# Exploring a minibinder's interface with a tetratricopeptide repeat protein

The target is a tetratricopeptide repeat protein from Actinomycetes, possibly a single domain of it. The site is mostly helical, with nonpolar patches bordered by charged side chains.

Target sequence: MSTDEPTMADIAAAAQAGRDGRRAEARERLTSLWERLGPDGDPLDRVTVAHFLADLQDDAREELAWDERALAAVADLTDDRAQQEHAGLRVRGFLPSLHLNLADVHRRLGDEPAAREHLAAAEAASGDLPDGDYGDLVRSGLAHVRTALEAGSTDPLPTAP

The starting design is a 63-residue minibinder: MREEIREMVERAIENAAKFKDPLPYVKFFYYNLLGYPPVSEEELEEAWEMLMEFLEEHRRANQ

The predicted pose of the binder on its target:
């Protein structure tokens, strides 16, 4: 019985609670998972938990804090071990979506310089995005944030592509 | 399960099989699928089952 499968199952179940609209339950379960993983936990688990927690916050400042934790966890994914274990997947592929999320939350908080910095970082990393639906979704998000920044808008963006 | 999603999972399994330890790739794939809103809960469950079966088969084959 693999010890890593229970962690995956716990993360998946918490994320599914959020998808079902049980946002408070999802936040509680993911927070508990974050604490149990600790700073030495698998960086892929940590980045995922933090990213999902950011999406579950109603308060933009709490969202920002979790997005920052997610980005910090990516640093551990860029080591040589992560590159070796993901031979067909470039580790820097995580960066465009994380920087996009940071650009958007900073924009909504009115921190235009930080939003532009993260947008530039996301665009610089966008060459690592895969072709296909996921990559297209991220590229569309970048275009929407850029347009909103150019318009001076701090309004929430539309959810659908 | 829509054919598009099934093909994505099958491709993910083929790619994961190229690694000595496929678990990080499987985690990366599944965690991204969880965050992709158009995928239904039924599709997530079927994908989970396919990926876990693959991991178990891989584990046994490499013991």
């Amino acid at each position: 019985m693999s010890t890593d499968e229970p962690t995956m199952a716990d993360i998946a179940a918490a994320a599914q609670a959020g998808r079902d609209g049980r946002r408070a339950e999802a936040r509680e379960r993911l927070t508990s998972l974050w604490e149990r993983l600790g700073p030495d936990g698998d960086p892929l688990d940590r980045v995922t938990v933090a990213h999902f927690l950011a999406d579950l916050q109603d308060d933009a400042r709490e969202e920002l804090a979790w997005d920052e934790r997610a980005l910090a966890a990516v640093a551990d994914l860029t080591d040589d071990r992560a590159q070796q274990e993901h031979a067909g997947l470039r580790v820097r592929g995580f960066l465009p979506s994380l920087h996009l999320n940071l650009a958007d939350v900073h924009r909504r908080l009115g921190d235009e310089p930080a939003a532009r910095e993260h947008l530039a970082a996301a665009e610089a990393a966008s060459g690592d995005l895969p072709d296909g639906d996921y990559g297209d979704l991220v590229r569309s998000g970048l275009a929407h944030v850029r347009t909103a920044l150019e318009a001076g808008s701090t309004d929430p963006l539309p959810t659908a592509p | 399960m829509r054919e598009e999603i099934r093909e994505m999972v099958e491709r993910a399994i083929e790619n994961a099989a190229k690694f000595k330890d496929p678990l990080p790739y499987v985690k990366f794939f599944y965690y991204n699928l969880l965050g992709y809103p158009p995928v239904s809960e039924e599709e997530l469950e079927e994908a989970w089952e396919m990926l876990m079966e693959f991991l178990e088969e891989h584990r046994r084959a490499n013991q």

Its second helix lies along the site, near target M8, L44, F52 and H86, while its third reaches target E5 and R19. Every structure and binding effect described here is a computational prediction, not a measurement. Each step makes changes to the template, the best design so far, and is judged against it.

## Step 1: Y25S and Y30F

Binder Y25 rests against target L89, and Y30 against target M8. The predicted outcome is a gain in binding, and this variant becomes the template.

S25 hydrogen-bonds to target H86, as does the backbone of binder D21, while F30 touches target A12 as well as M8. A small polar side chain may let the binder settle against H86, and a ring without a hydroxyl may better suit the nonpolar patch. Neither change is tested alone.

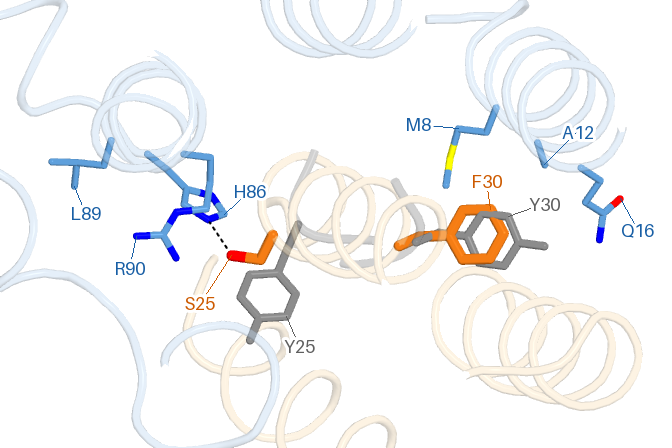
Y30F and Y25S near target M8, A12, H86 and L89, with old side chains gray, new ones orange and target residues blue. The close-ups each come from a single predicted structure, whose polar contacts are dashed; the text counts only contacts that most of the models share.

## Step 2: G35A, P37V and M52Q

Binder G35 grazes target F52, P37 grazes target R19, and M52 lies against target E5 and M8. In this variant, predicted recognition is much poorer, so the template stays.

A35 meets target F52 and the V37 backbone bonds to target R19, but Q52 loses M8. Binder D21 and P24 also let go of target H86. These losses may outweigh the gains.

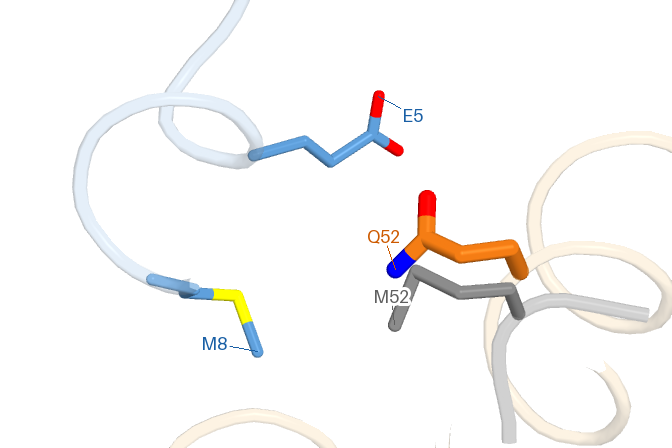
M52Q beside target E5 and M8.

## Step 3: F28L, F30M and Y31W

Binder F28 contacts target R90, G93 and F94, and F30 covers target M8 and A12. Y31 nestles among target M8, I11, L44 and T48 and hydrogen-bonds to D45. With these changes, modelled binding appears greatly diminished, and they are dropped.

No reliable placement of the binder emerges. Reshaping three central aromatic residues at once plausibly spoils the fit.

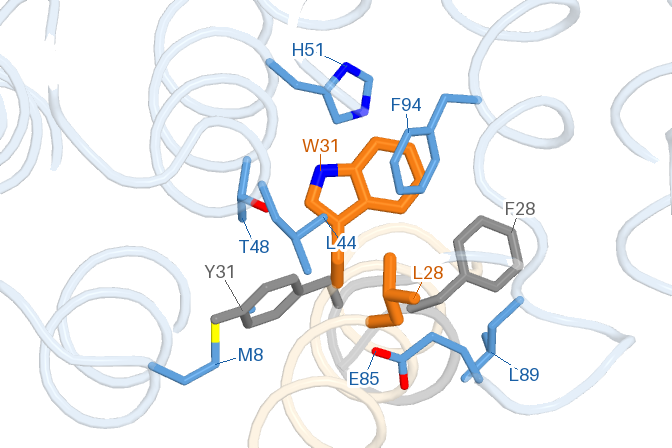
Y31W and F28L near target M8, L44, T48 and F94.

## Step 4: E4Q, P24K and Y36G

Binder E4 sits near the like-charged target D133. P24 contacts target H86, A87 and R90, while Y36 hydrogen-bonds to target D133 and R19. Per the model, these changes probably impair recognition severely, and the template stands.

The binder shifts and loses its hydrogen bonds to target H86. K24 only brushes target D42 and L44, and G36 only brushes Y134. Any relief of charge repulsion seems too small to compensate.

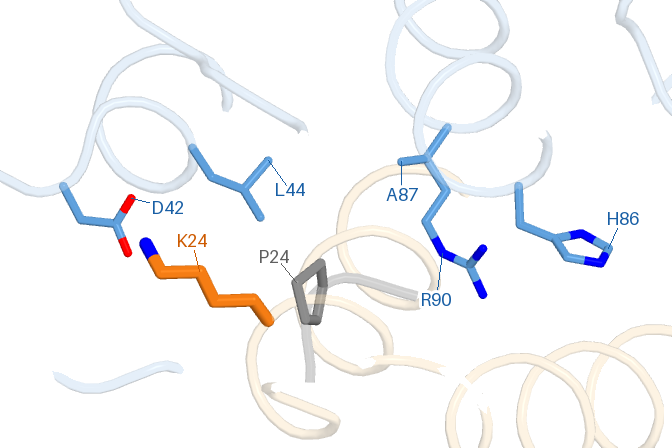
P24K with target D42, L44, H86, A87 and R90.

## Step 5: E4M, F30L and L44N

Binder E4 is near target D133, F30 covers target M8 and A12, and binder L44 leans on target R19. Carrying these changes, the binder is predicted to be strongly impaired, so none is kept.

Its position becomes uncertain. Leucine may cover less than the ring does, and asparagine may weaken the binder's third helix.

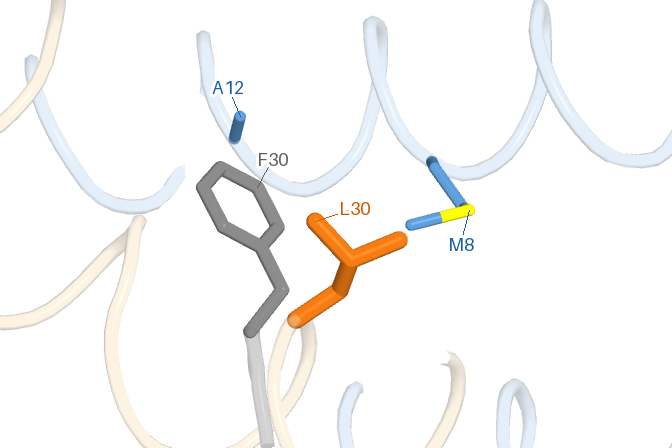
F30L, overlaid on the template's pose, beside target M8 and A12.

## Step 6: P24R, V39M and L44G

Binder P24 sits against target H86, A87 and R90. Target R19 bonds to the V39 backbone and touches binder L44. The changes are computed to destabilize the complex greatly and are discarded.

The model settles on no clear arrangement. Like lysine before it, arginine may be too long and too positive for a spot beside target R90. Glycine could also loosen the third helix.

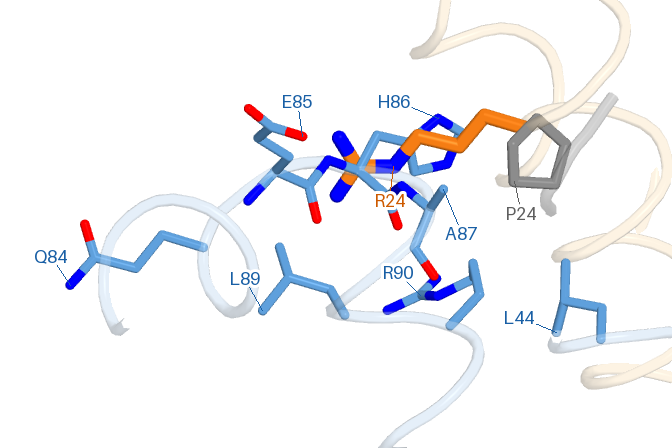
P24R, overlaid on the template's pose, near target H86, A87 and R90.

## Step 7: F19W, Y31K and L55F

Binder F19 touches target H86, Y31 fills the pocket around target M8 and T48, and L55 grazes target E5. The predicted outcome is a large loss of binding, leaving the template in place.

No dependable complex results. Although lysine could pair with target D45, it probably cannot replace the ring's packing.

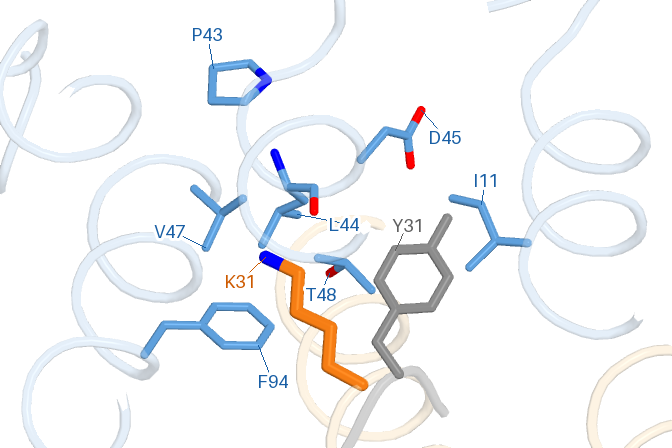
Y31K, overlaid on the template's pose, near target I11, L44, D45 and T48.

## Step 8: Y31L and V39D

Binder Y31 both fills its pocket and bonds to target D45, while the V39 backbone bonds to target R19. Predicted recognition in this variant is far poorer than in the template, which is retained.

The binder's placement is unresolved. Leucine is nonpolar but cannot bond to D45, suggesting that hydrophobicity alone is insufficient, though V39D may contribute.

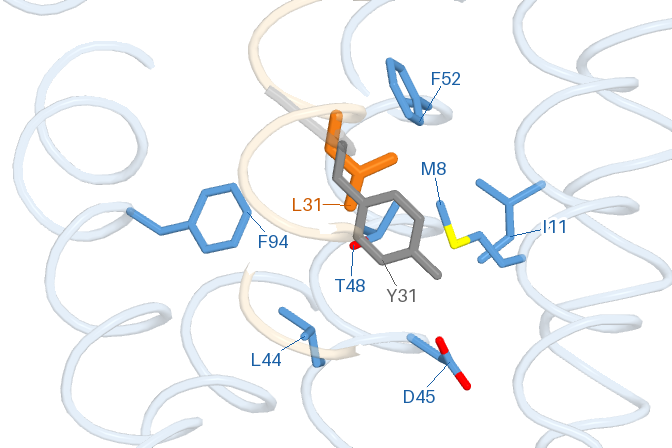
Y31L among target M8, I11, L44, D45 and T48.

## Step 9: F19N, P22Y and Y31K

Binder F19 rests on target H86, P22 skims it, and Y31 occupies the pocket by target D45. In the presence of these changes, computed binding appears sharply diminished, and the variant is set aside.

Again no pose is trustworthy. Y31K is shared with step 7, making it a suspect without isolating it.

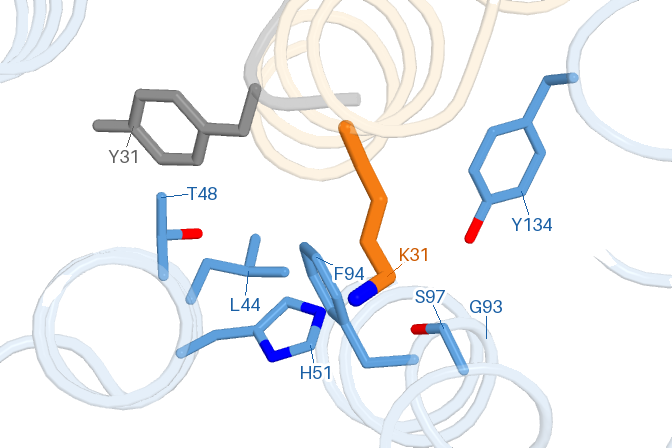
Y31K, overlaid on the template's pose, near target L44, T48 and F94.

## Step 10: F30Y, Y31R and L33F

Binder F30 and Y31 both contact target M8, and L33 grazes target R19. According to the model, the changes probably impair recognition heavily, so the template remains.

The structure is too uncertain to interpret. F30Y merely restores the starting residue, so putting a charge in place of the Y31 ring seems a likelier cause.

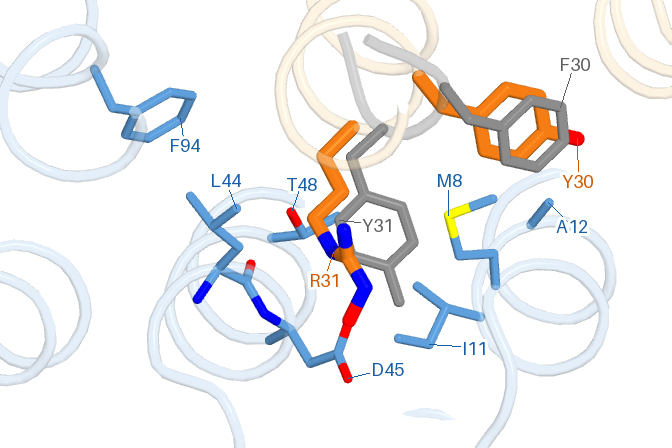
Y31R and F30Y near target M8, A12, D45 and T48.

## Step 11: W48L and M52Q

Binder W48 lies on target M8 and A9, and M52 on target E5 and M8. Carrying this pair, the binder is impaired in predicted binding, though less drastically than in the preceding steps. The pair is dropped.

L48 keeps both partners, but Q52 barely reaches target E5, as in step 2. Binder P24 also loses target A87 and R90. Thinner nonpolar cover over target M8 may explain the decline.

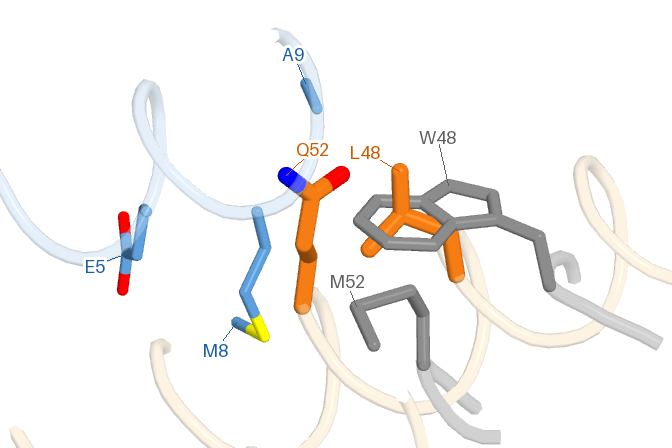
W48L and M52Q beside target E5, M8 and A9.

## Step 12: N32H, G35A and L55R

Binder N32 contacts target Y134, G35 grazes target F52, and L55 grazes target E5. The changes are predicted to stabilize the complex, and this variant becomes the template.

H32 touches target F94 as well as Y134, A35 fits against target F52 and P161, and R55 forms a salt bridge with target E5. Fuller packing and the charge pair apparently outweigh lost contacts with target M8, A9 and R19 elsewhere. G35A also featured in step 2, so it guarantees no gain.

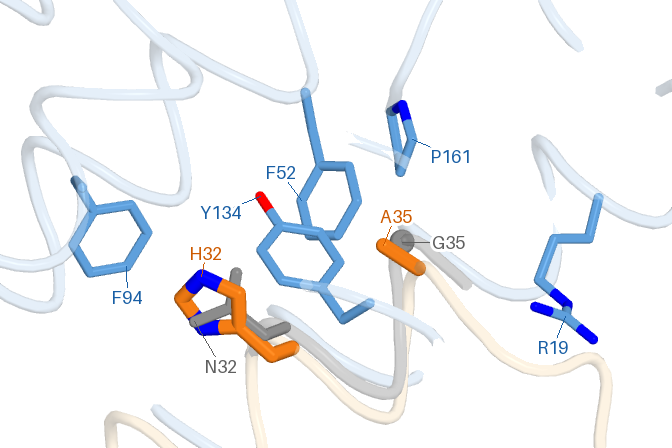
N32H and G35A near target F52, F94, Y134 and P161.

## Step 13: D21K and L23V

The backbone of binder D21 bonds to target H86, and L23 touches target D4. The computed outcome is a steep loss of binding, so the new template holds.

No convincing pose is found. Aspartate often stabilizes the start of a helix, so lysine may unsettle this region, while valine may fall short of D4.

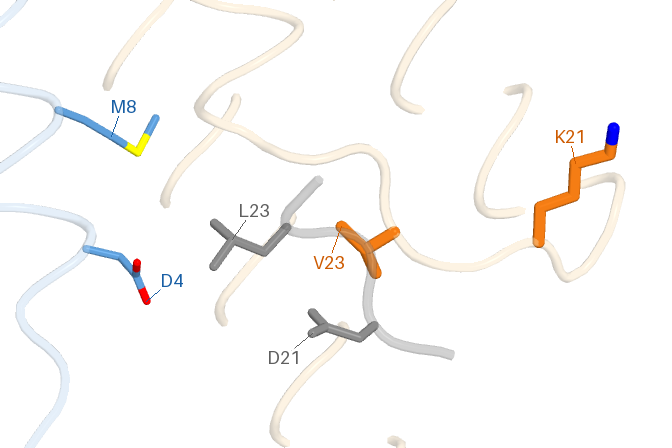
L23V and D21K, overlaid on the template's pose, with target D4 and M8.

## Step 14: L23E, L34I and A35S

Binder L23 contacts target D4, L34 sits among target I11, A12, A15 and F52, and A35 meets target F52 and P161. In this variant, modelled recognition is much poorer, and the changes are discarded.

E23 puts a negative charge beside target D4. I34 loses target I11 and A15, and S35 barely reaches F52. Repulsion and looser packing probably combine.

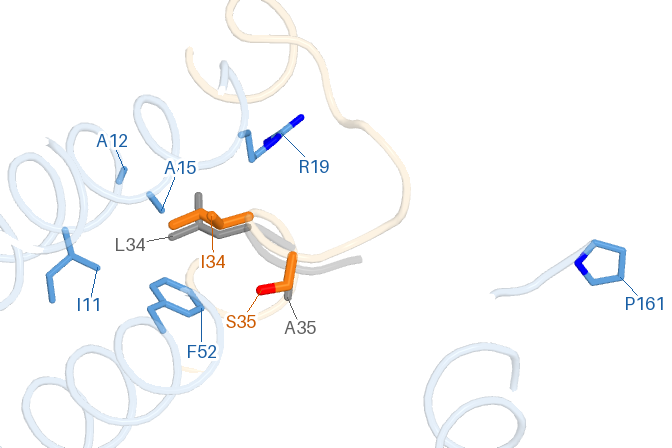
L34I and A35S near target I11, A12, A15, F52 and P161.

## Step 15: Y31I, H32T and P38D

Binder Y31 contacts target M8, I11 and T48 and bonds to D45. H32 touches target F94 and Y134, and P38 skims target R19. With these changes, predicted binding appears greatly reduced, and the template stays.

I31 reaches target F94 but gives up I11 and D45, while T32 keeps only Y134. D38 forms no salt bridge, and binder K27 loses its own with target D4. The smaller, branched side chains likely fill the site less well.

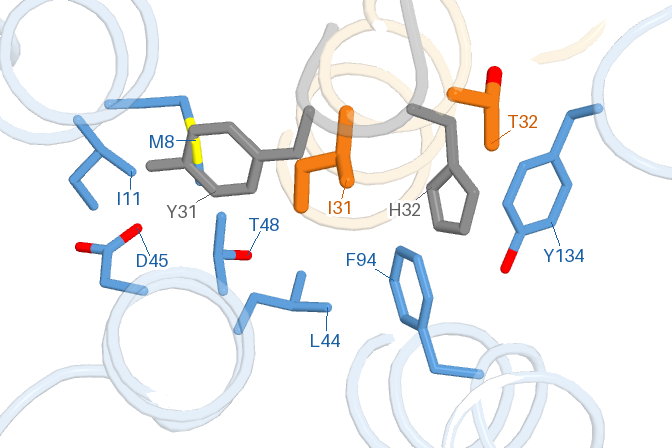
Y31I and H32T near target I11, D45, F94 and Y134.

## Step 16: K27Y and V39Q

Binder K27 forms salt bridges with target D4, D42 and D45, and V39 now only grazes target R19. Per the model, the pair probably impairs recognition severely, and it is not kept.

The binder cannot be placed with confidence, plausibly because tyrosine offers the acidic cluster no positive charge.

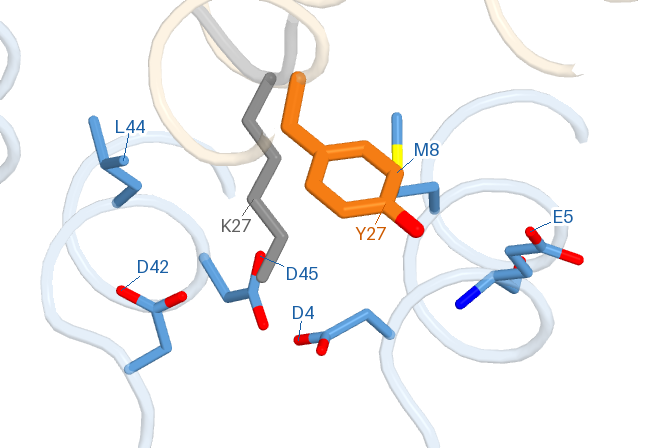
K27Y, overlaid on the template's pose, near target D4, D42 and D45.

## Step 17: S25Y and K27H

Binder S25 hydrogen-bonds to target H86, and K27 pairs with the target's acidic cluster. Carrying these changes, the binder is expected to bind far more weakly, so the template stands.

The pose is again uncertain. Histidine is shorter than lysine and mostly neutral, and S25Y undoes a change from step 1.

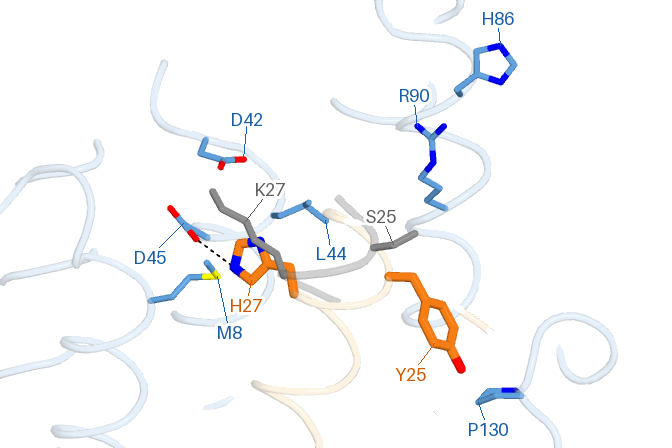
K27H and S25Y near target D42, D45 and H86.

## Step 18: D21N and L34W

Binder D21 bonds through its backbone to target H86, and L34 fills the hollow by target I11 and F52. The changes are predicted to destabilize the complex greatly and are dropped.

N21 keeps its bond. W34 spreads toward target Q16 but loses I11 and the backbone bond to R19, and binder A35 leaves target F52. Tryptophan seems too bulky to seat here.

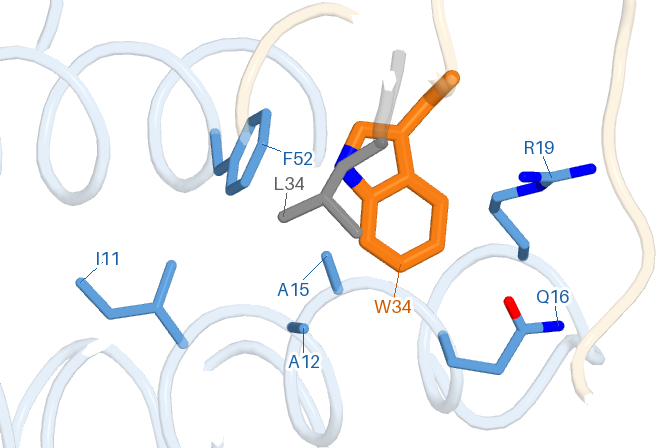
L34W among target I11, A12, A15, Q16, R19 and F52.

## Step 19: F28T and V39A

Binder F28 lies against target R90, G93 and F94, and V39 grazes target R19. The predicted outcome is a large loss of binding, and the template is unchanged.

T28 retains only R90, and binder D21 and P24 lose contacts around target H86. Since A39 grazes R19 just as valine does, the missing ring is the likelier cause.

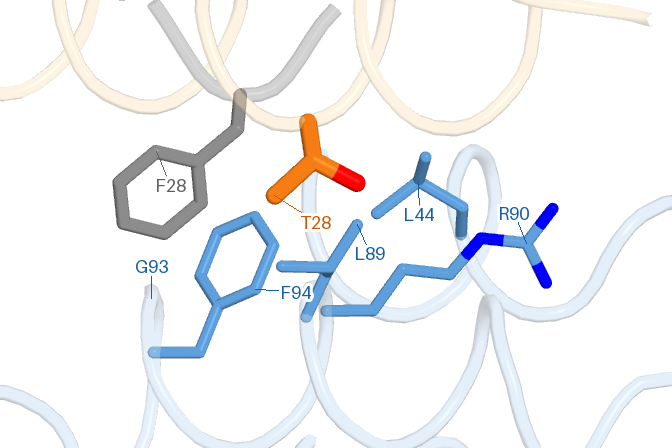
F28T near target R90, G93 and F94.

## The final design

The best design is the template from step 12, carrying Y25S, Y30F, N32H, G35A and L55R. Its modelled interface is confident, and it is predicted to bind far better than the start.

Final sequence: MREEIREMVERAIENAAKFKDPLPSVKFFFYHLLAYPPVSEEELEEAWEMLMEFREEHRRANQ

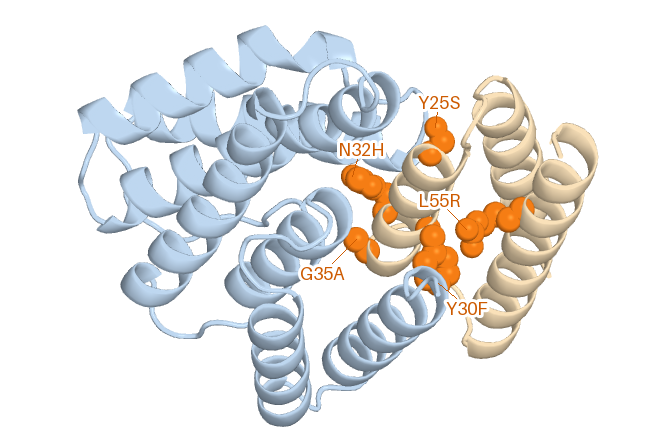
The final complex, with the target pale blue, the binder pale orange and side chains that differ from the start as orange spheres.

## What the target wants from a binder

Because changes come in groups, preferences at single positions are inferences. The predictions favor an aromatic core on the binder's second helix: F28 against target F94, F30 over target M8 and A12, and Y31 filling its pocket while bonding to target D45. Binder L34 and A35 suit the nonpolar surface around target F52, and H32 spans target F94 and Y134.

At the edges, they favor compact P24 and S25 beside target H86, W48 and M52 near target M8 and E5, and positive charge facing acids: K27 at target D4, D42 and D45, and R55 at target E5.

They argue against replacing binder Y31, removing the charge of K27 or the ring of F28, reshaping L34, placing long basic side chains at position 24, or setting an acid beside target D4.